Edits to a nanobody against a DUF982 domain-containing protein

The target is a DUF982 domain-containing protein from Hyphomicrobiales, or possibly one domain of it: MRLHFMKKLNFKTPVIVDLGSGADRDVGSVGEALDILSADWPPEKRGAAHAEAVRACRAALAGELAPEKARDAFSGAAWEAEFFVSDLRRLSDEAA

The starting binder is a 112-residue nanobody (VHH): EVQLVESGGGLVQAGGSLRLSCVASGIDSDGYFAAWYRQPPGNERDWVATIFKDDAKYADSVKGRFTVSRDNAKNTLYLQMNSLEPEDTATYYCWDNSNQIWGQGTLVTVSS

Predicted starting complex, target first:
């Protein structure tokens, strides 16, 4: 049994996705994003943006890329897969 | 000091066309993941269109009429709006997902 140390690398604002269940999921960290990309992403939805998001998340965990750049790549993968959910709910509060 | 500035709004008759611009300053914004939203008078802000690299997605209400694009040399995001309807009347905002920032908005009024 090995103790794994994983950086969470939190996002400033979560990415909201619906992976096909009809229920929203808040993805708040690089580690969580990578888990989703690896375990929960349908093979038929694994295009270029998915590959870039995996690479970016791994680079961020290695300290080679800012967590927010991995967030951007993950958001794009979710967009390409049609999993991306608008986050208008947060923006209406800040517009005041 | 990151800033987005929308422009190009105004009064236009139904059936007309208008192109909005969103100029990014203070960032190296290549428009990787950016969007247009709109807020009709007295209503909440609604999603209009999103662009990621060369791919764009649109709300059902604007599909076929609006086109989002960008000019990376000018750090500018565009929204080309054709076949405008009175229901398109709103303040239009650009959004940059990477920096989590809004522009100030530009008003579009479509008259019958």
């Amino acid at each position: 049994m090995r103790l794994h140390f994983m950086k969470k690398l939190n996002f400033k604002t979560p990415v909201i996705v619906d992976l096909g269940s009809g229920a929203d999921r808040d993805v708040g960290s690089v580690g969580e994003a990578l888990d989703i990309l690896s375990a929960d992403w349908p093979p038929e939805k694994r295009g270029a943006a998915h590959a870039e998001a995996v690479r970016a998340c791994r680079a961020a965990l290695a300290g080679e890329l800012a967590p927010e750049k991995a967030r951007d790549a993950f958001s794009g993968a979710a967009w390409e897969a049609e999993f991306f959910v608008s986050d208008l709910r947060r923006l209406s509060d800040e517009a005041a | 000091e990151v800033q987005l500035v929308e422009s190009g709004g105004g009064l236009v008759q139904a059936g007309g066309s208008l192109r909005l611009s969103c100029v990014a300053s203070g960032i190296d914004s290549d428009g990787y993941f950016a969007a247009w939203y709109r807020q009709p008078p007295g209503n909440e802000r609604d999603w209009v269109a999103t662009i990621f690299k060369d791919d764009a997605k649109y709300a059902d209400s604007v599909k076929g009429r609006f086109t989002v694009s960008r000019d990376n040399a000018k750090n500018t995001l565009y929204l080309q709006m054709n076949s405008l309807e009175p229901e398109d009347t709103a303040t239009y905002y650009c959004w940059d997902n990477s920096n989590q920032i809004w522009g100030q908005g530009t008003l579009v009024t479509v008259s019958s």

The site is mostly helical. It includes target R71, D72, S75, G76, W79, D87 and L88 in helices, and T13, F84 and S86 in loops. Residues are numbered sequentially along each chain, not by an antibody scheme. Every structure and every change in binding is computed rather than measured.

At the start, binder F33 in CDR1 and T50, F52 and K57 in CDR2 gather around target W79. In CDR3, binder N97 hydrogen-bonds to target R71 and S75, S98 to target D72, and Q100 to target T13. Binder framework residues Y37 and W102 rest on target L88 and L91, respectively. All edits are to the binder, and each mutant is made from and compared with the baseline, the best design so far.

1. With Y32F in CDR1, predicted binding holds steady. Neither ring keeps a stable contact with the target, so the lost hydroxyl appears to contribute little here. The starting design remains the baseline.

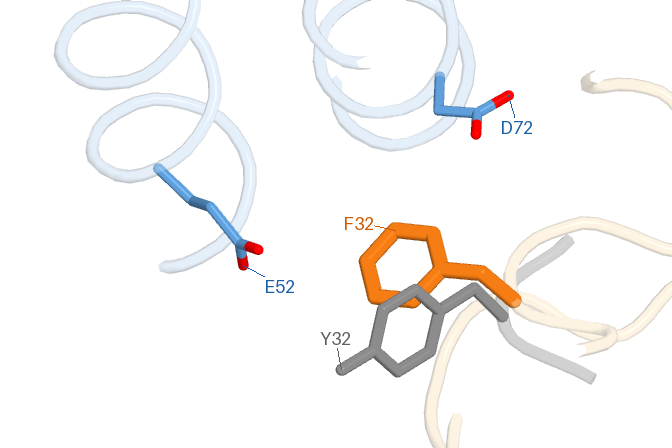
Y32F is shown with the old side chain in gray, the new one in orange, and target E52 and D72 in blue. The close-ups each come from a single predicted structure, whose polar contacts are dashed; the description keeps to bonds found in a majority of the models.

2. Per the model, F33Y/S98T/Q100Y probably impairs recognition of the target. In the baseline, binder F33 lies against target S75, G76, W79 and F84, while binder S98 and Q100 supply CDR3 hydrogen bonds. All three side chains grow, which could crowd the interface, but the mutant cannot be placed reliably and no single edit can be blamed. The edits are dropped.

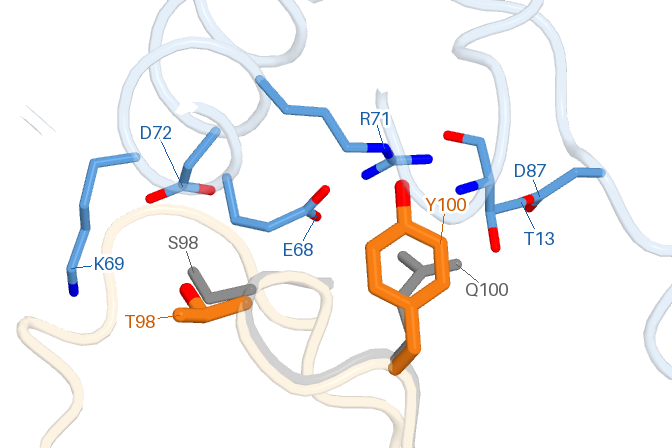
Q100Y and S98T are laid onto the baseline pose, near target T13, R71 and D72.

3. The F33V/A56L/Q100E mutant's predicted grip on the target is looser than before. Valine removes the CDR1 ring beside target W79 and F84, leucine enlarges a CDR2 residue that only grazes target W79, and glutamate puts a charge where an amide bonds to target T13. Any of these might contribute, and the pose is too uncertain to tell. The baseline stands.

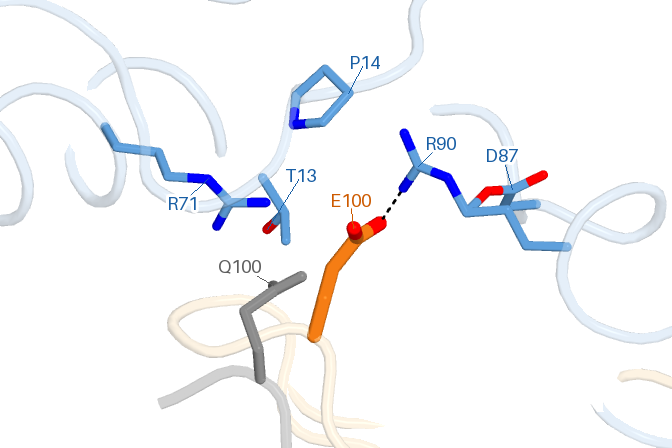
Q100E is shown with target T13, R71, D87 and R90.

4. With D55Y in CDR2, the modelled complex seems just as tightly bound. The edit removes a negative charge near target E80, but the tyrosine finds no lasting partner. Elsewhere, binder D30 gains a salt bridge to target K69, and binder W102 meets target L88. These apparently helpful changes bring no clear advantage, and the edit is not kept.

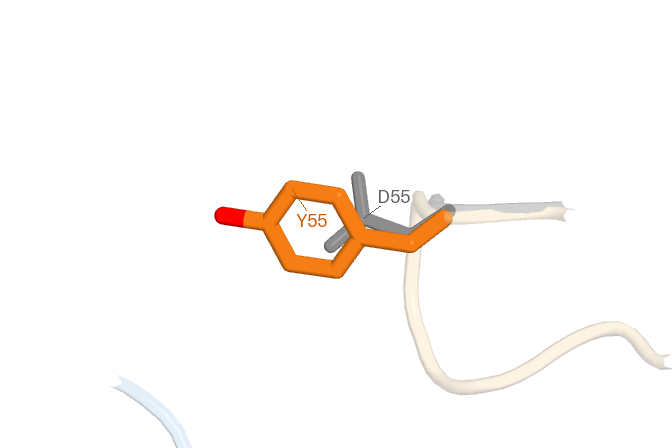
D55Y is shown with the old binder laid onto the new pose and no target residue close enough to draw.

5. If F33L/D55E/N97T is made, the binder is expected to bind the target about equally well. Leucine keeps the hydrophobic contacts with target W79 and F84 but loses S75 and G76, and the glutamate makes no stable contact. In CDR3, hydrogen bonds to target R71 and S75 give way to a backbone bond with R71. Binder Y32 settles against target D72, while binder W102 leaves target L91. An aromatic ring at binder position 33 thus seems dispensable in this combination. The baseline is unchanged.

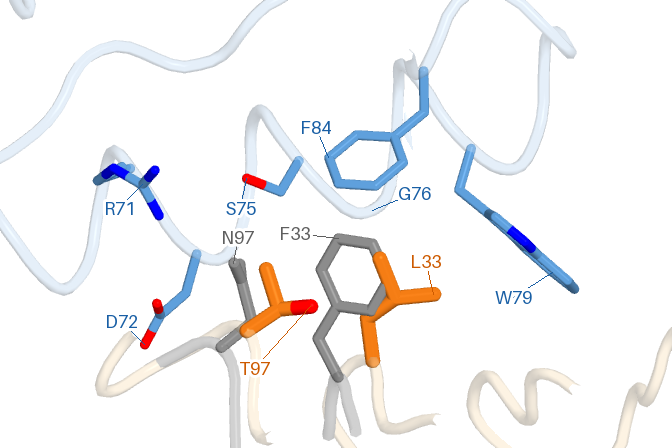
F33L and N97T are shown with target R71, S75, W79 and F84.

6. With F52I in CDR2, predicted binding improves. Isoleucine touches target G76 and W79, as phenylalanine does, so the contact changes lie elsewhere. Binder framework residue W47 now reaches target W79, and binder N97 gains a hydrogen bond to target D72. Against this, binder D30 approaches the like charge of target D72, and binder W102 loses target L91. A smaller, branched hydrophobic side chain may let its neighbors seat better. This mutant becomes the baseline.

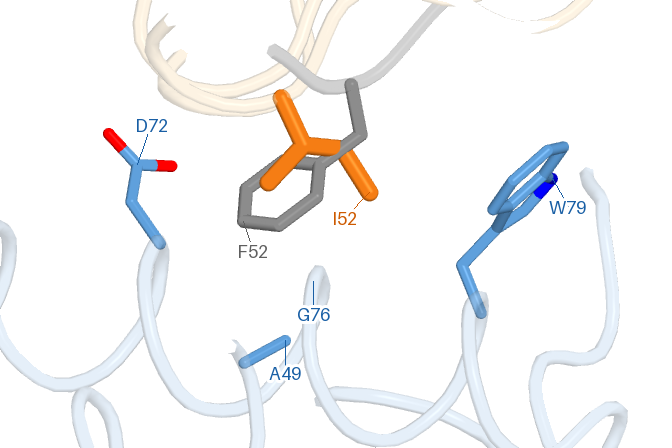
F52I is shown with target A49, D72, G76 and W79.

7. Per the model, Q100Y in CDR3 probably impairs recognition of the target. The baseline glutamine lies against target R71, whereas the mutant has no dependable pose. A rigid ring may fit this spot less well than a slender, flexible amide. The edit is discarded.

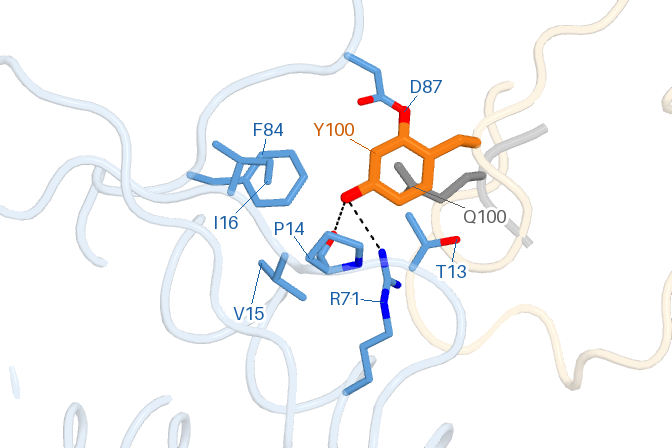
Q100Y is shown with target T13, P14, R71 and D87.

8. The Y32H/F33P/Q100G mutant's predicted grip on the target is tighter than before. Each edited residue nevertheless touches the target less. Histidine only brushes target D72, where tyrosine lies against D72 and A73. Proline retains just target F84, and glycine gives up target R71 and skims T13. The pose shifts, bringing binder I52 onto target S75 and F84 and giving binder D55 a backbone hydrogen bond with target W79. Binder D30 escapes the like charge of target D72, while binder R45 and W47 lose target L88 and W79, respectively. Smaller side chains may allow CDR2 to fit more closely, though the edits cannot be credited separately. All three join F52I in the baseline.

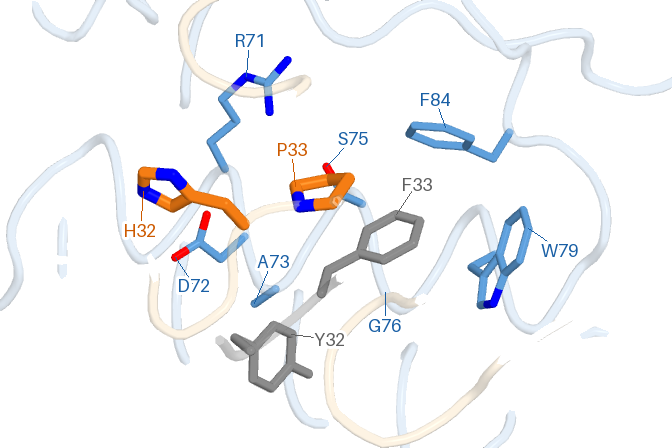
F33P and Y32H are shown with target D72, A73, W79 and F84.

9. With D30A/P33L/I52D, the modelled complex seems far more loosely bound. In the baseline, binder D30 in CDR1 only grazes target K69 and D72, binder P33 meets target F84, and binder I52 nestles against target S75, W79 and F84. Burying a carboxylate beside those rings is plausibly costly, but three simultaneous edits and an unresolved pose leave the cause open. None is kept.

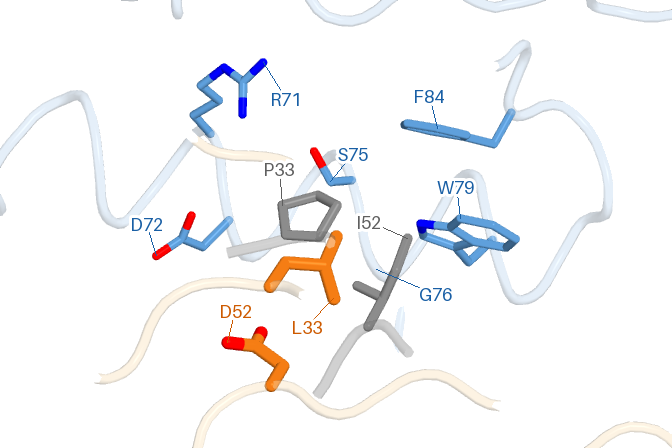
P33L and I52D are shown with target S75, W79 and F84.

10. If T50I is made in CDR2, the binder is expected to bind the target far worse. Threonine sits against target W79, and with isoleucine no convincing arrangement emerges. The position may lack room for the larger side chain or may need the hydroxyl, so extra hydrophobicity beside a tryptophan is not automatically useful. Threonine stays.

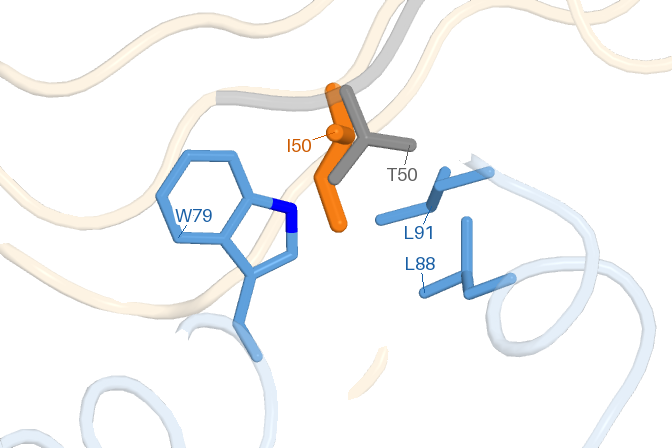
T50I is shown with target W79, L88 and L91.

11. With P33S in CDR1, predicted binding weakens sharply. Proline contacts target F84, and the serine mutant cannot be positioned with confidence. Serine is small too, so size alone seems insufficient, and proline's nonpolar ring or its restraint on the backbone may matter. Proline is retained.

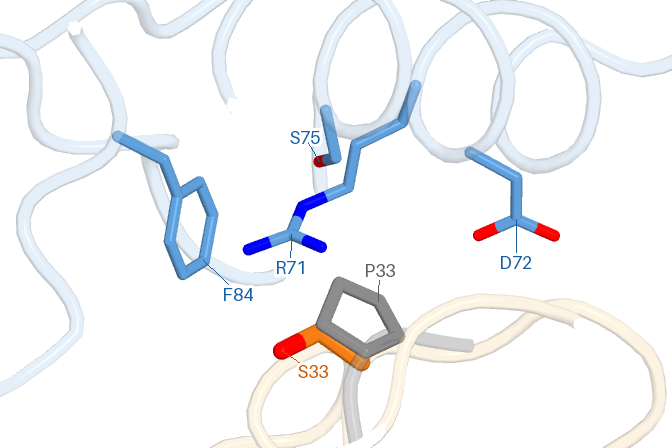
P33S is shown with target R71, D72, S75 and F84.

12. Per the model, D28P in CDR1 probably impairs recognition of the target. Neither residue holds a contact with the target, and binder W102 even gains one with target L88. The contacts do not explain the loss, although proline could alter the loop's shape. The edit is dropped.

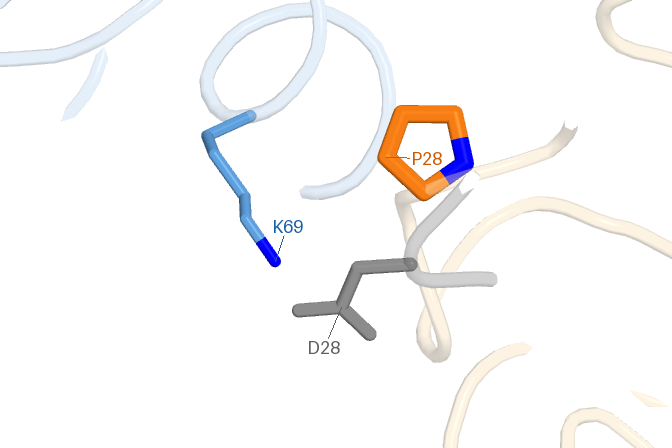
D28P is shown with target K69.

13. The K57R mutant's predicted grip on the target is tighter than before. At this CDR2 position, both residues lie against target W79 and hydrogen-bond to its backbone. Arginine's flat guanidinium group may suit the indole ring better, and binder Y37 also gains a hydrogen bond to target S86. K57R enters the baseline.

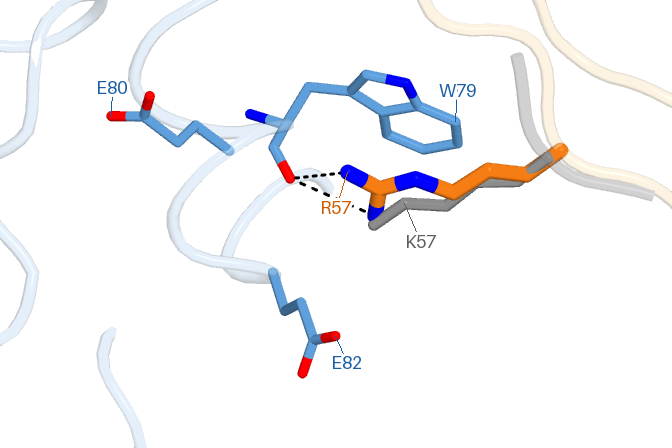
K57R is shown with target W79, E80 and E82.

14. With G31A/N99R/G100Y, the modelled complex seems much more loosely bound. The replaced residues make only glancing contacts: binder G31 in CDR1 with target D72, and in CDR3, binder N99 with target K12 and T13 and binder G100 with target T13. Added bulk or lost glycine flexibility could be responsible, but there is no trustworthy pose to inspect. The result agrees with mutant 7 without isolating the tyrosine. The baseline stands.

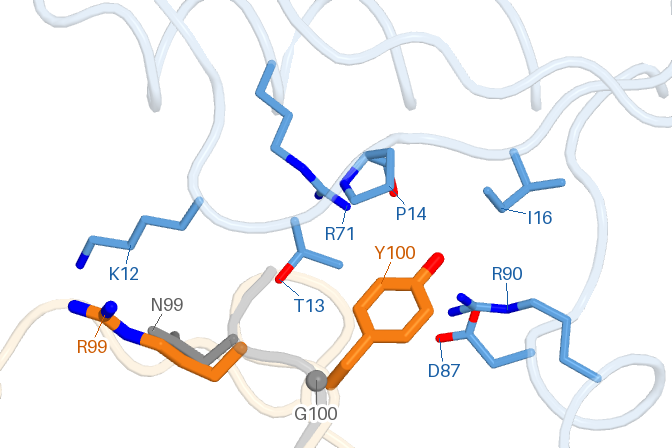
G100Y and N99R are laid onto the baseline pose, near target K12, T13, R71 and D87.

15. If W95F is made in CDR3, the binder is expected to bind the target about equally well. Either ring rests on target D87, suggesting that the smaller one suffices, although binder Y37 loses its hydrogen bond to target S86. The baseline keeps tryptophan.

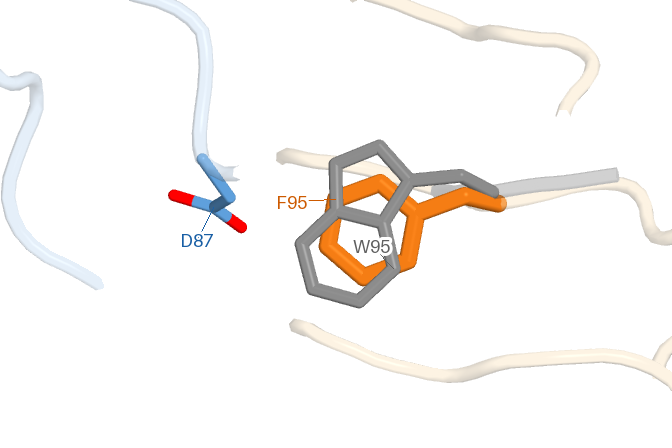
W95F is shown with target D87.

16. With I52Y in CDR2, predicted binding weakens. Tyrosine keeps target W79 but trades target S75 and F84 for G76, and the pose shifts. Binder D30 and D55 lose their backbone hydrogen bonds with target K69 and W79, respectively, and binder E44 nears the like charge of target D93. Binder Y37 switches its hydrogen bond to the backbone of target S86, a residue that binder W47 now also touches. As mutant 6 suggests, an aromatic ring may be too bulky here. Isoleucine stays.

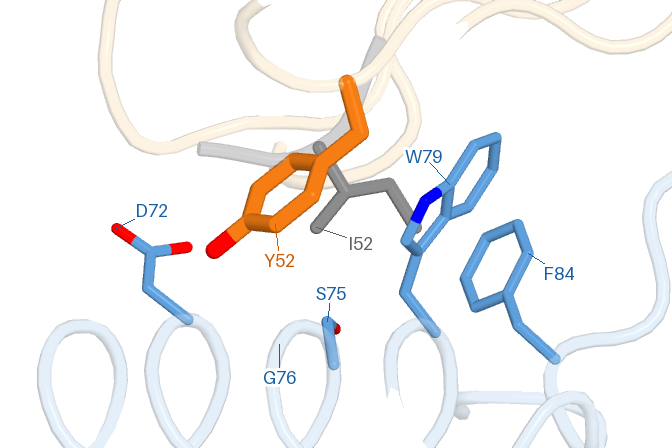
I52Y is shown with target S75, G76, W79 and F84.

The best design is mutant 13, which carries Y32H/F33P/F52I/K57R/Q100G. It is predicted to bind far better than the start, and its interface is modelled with confidence.

Its sequence is: EVQLVESGGGLVQAGGSLRLSCVASGIDSDGHPAAWYRQPPGNERDWVATIIKDDARYADSVKGRFTVSRDNAKNTLYLQMNSLEPEDTATYYCWDNSNGIWGQGTLVTVSS

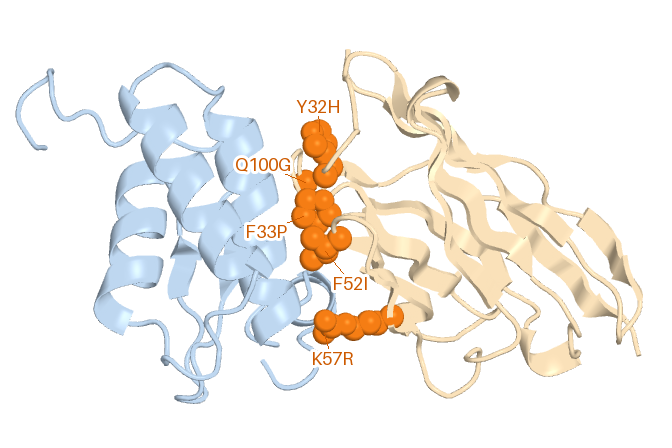
The whole final complex is shown with the target in pale blue, the binder in pale orange, and side chains that differ from the start as orange spheres.

The predictions favor a binder that fits compact side chains against target S75, W79 and F84. On the binder, this means threonine at 50, a branched aliphatic residue such as isoleucine at 52, and arginine at 57 alongside target W79. Proline at binder position 33 is favored in the company of H32 and G100.

Mostly polar contacts surround this core in the final model, although their individual contributions are largely untested. Binder D30, D55 and S98 make backbone hydrogen bonds with target K69, W79 and T13, respectively, and binder K53 forms a salt bridge with target E52. Binder N97 and S98 hydrogen-bond to target R71, and binder Y37 engages target S86 and L88. Target D87 takes a hydrogen bond from binder N97 and accepts either tryptophan or phenylalanine at binder position 95.

The predictions argue against aromatic rings at binder position 52, isoleucine at 50, serine at 33, tyrosine at 100 and proline at 28. Acidic residues at binder positions 52 and 100 are also suspect, though they appear only in combination with other edits.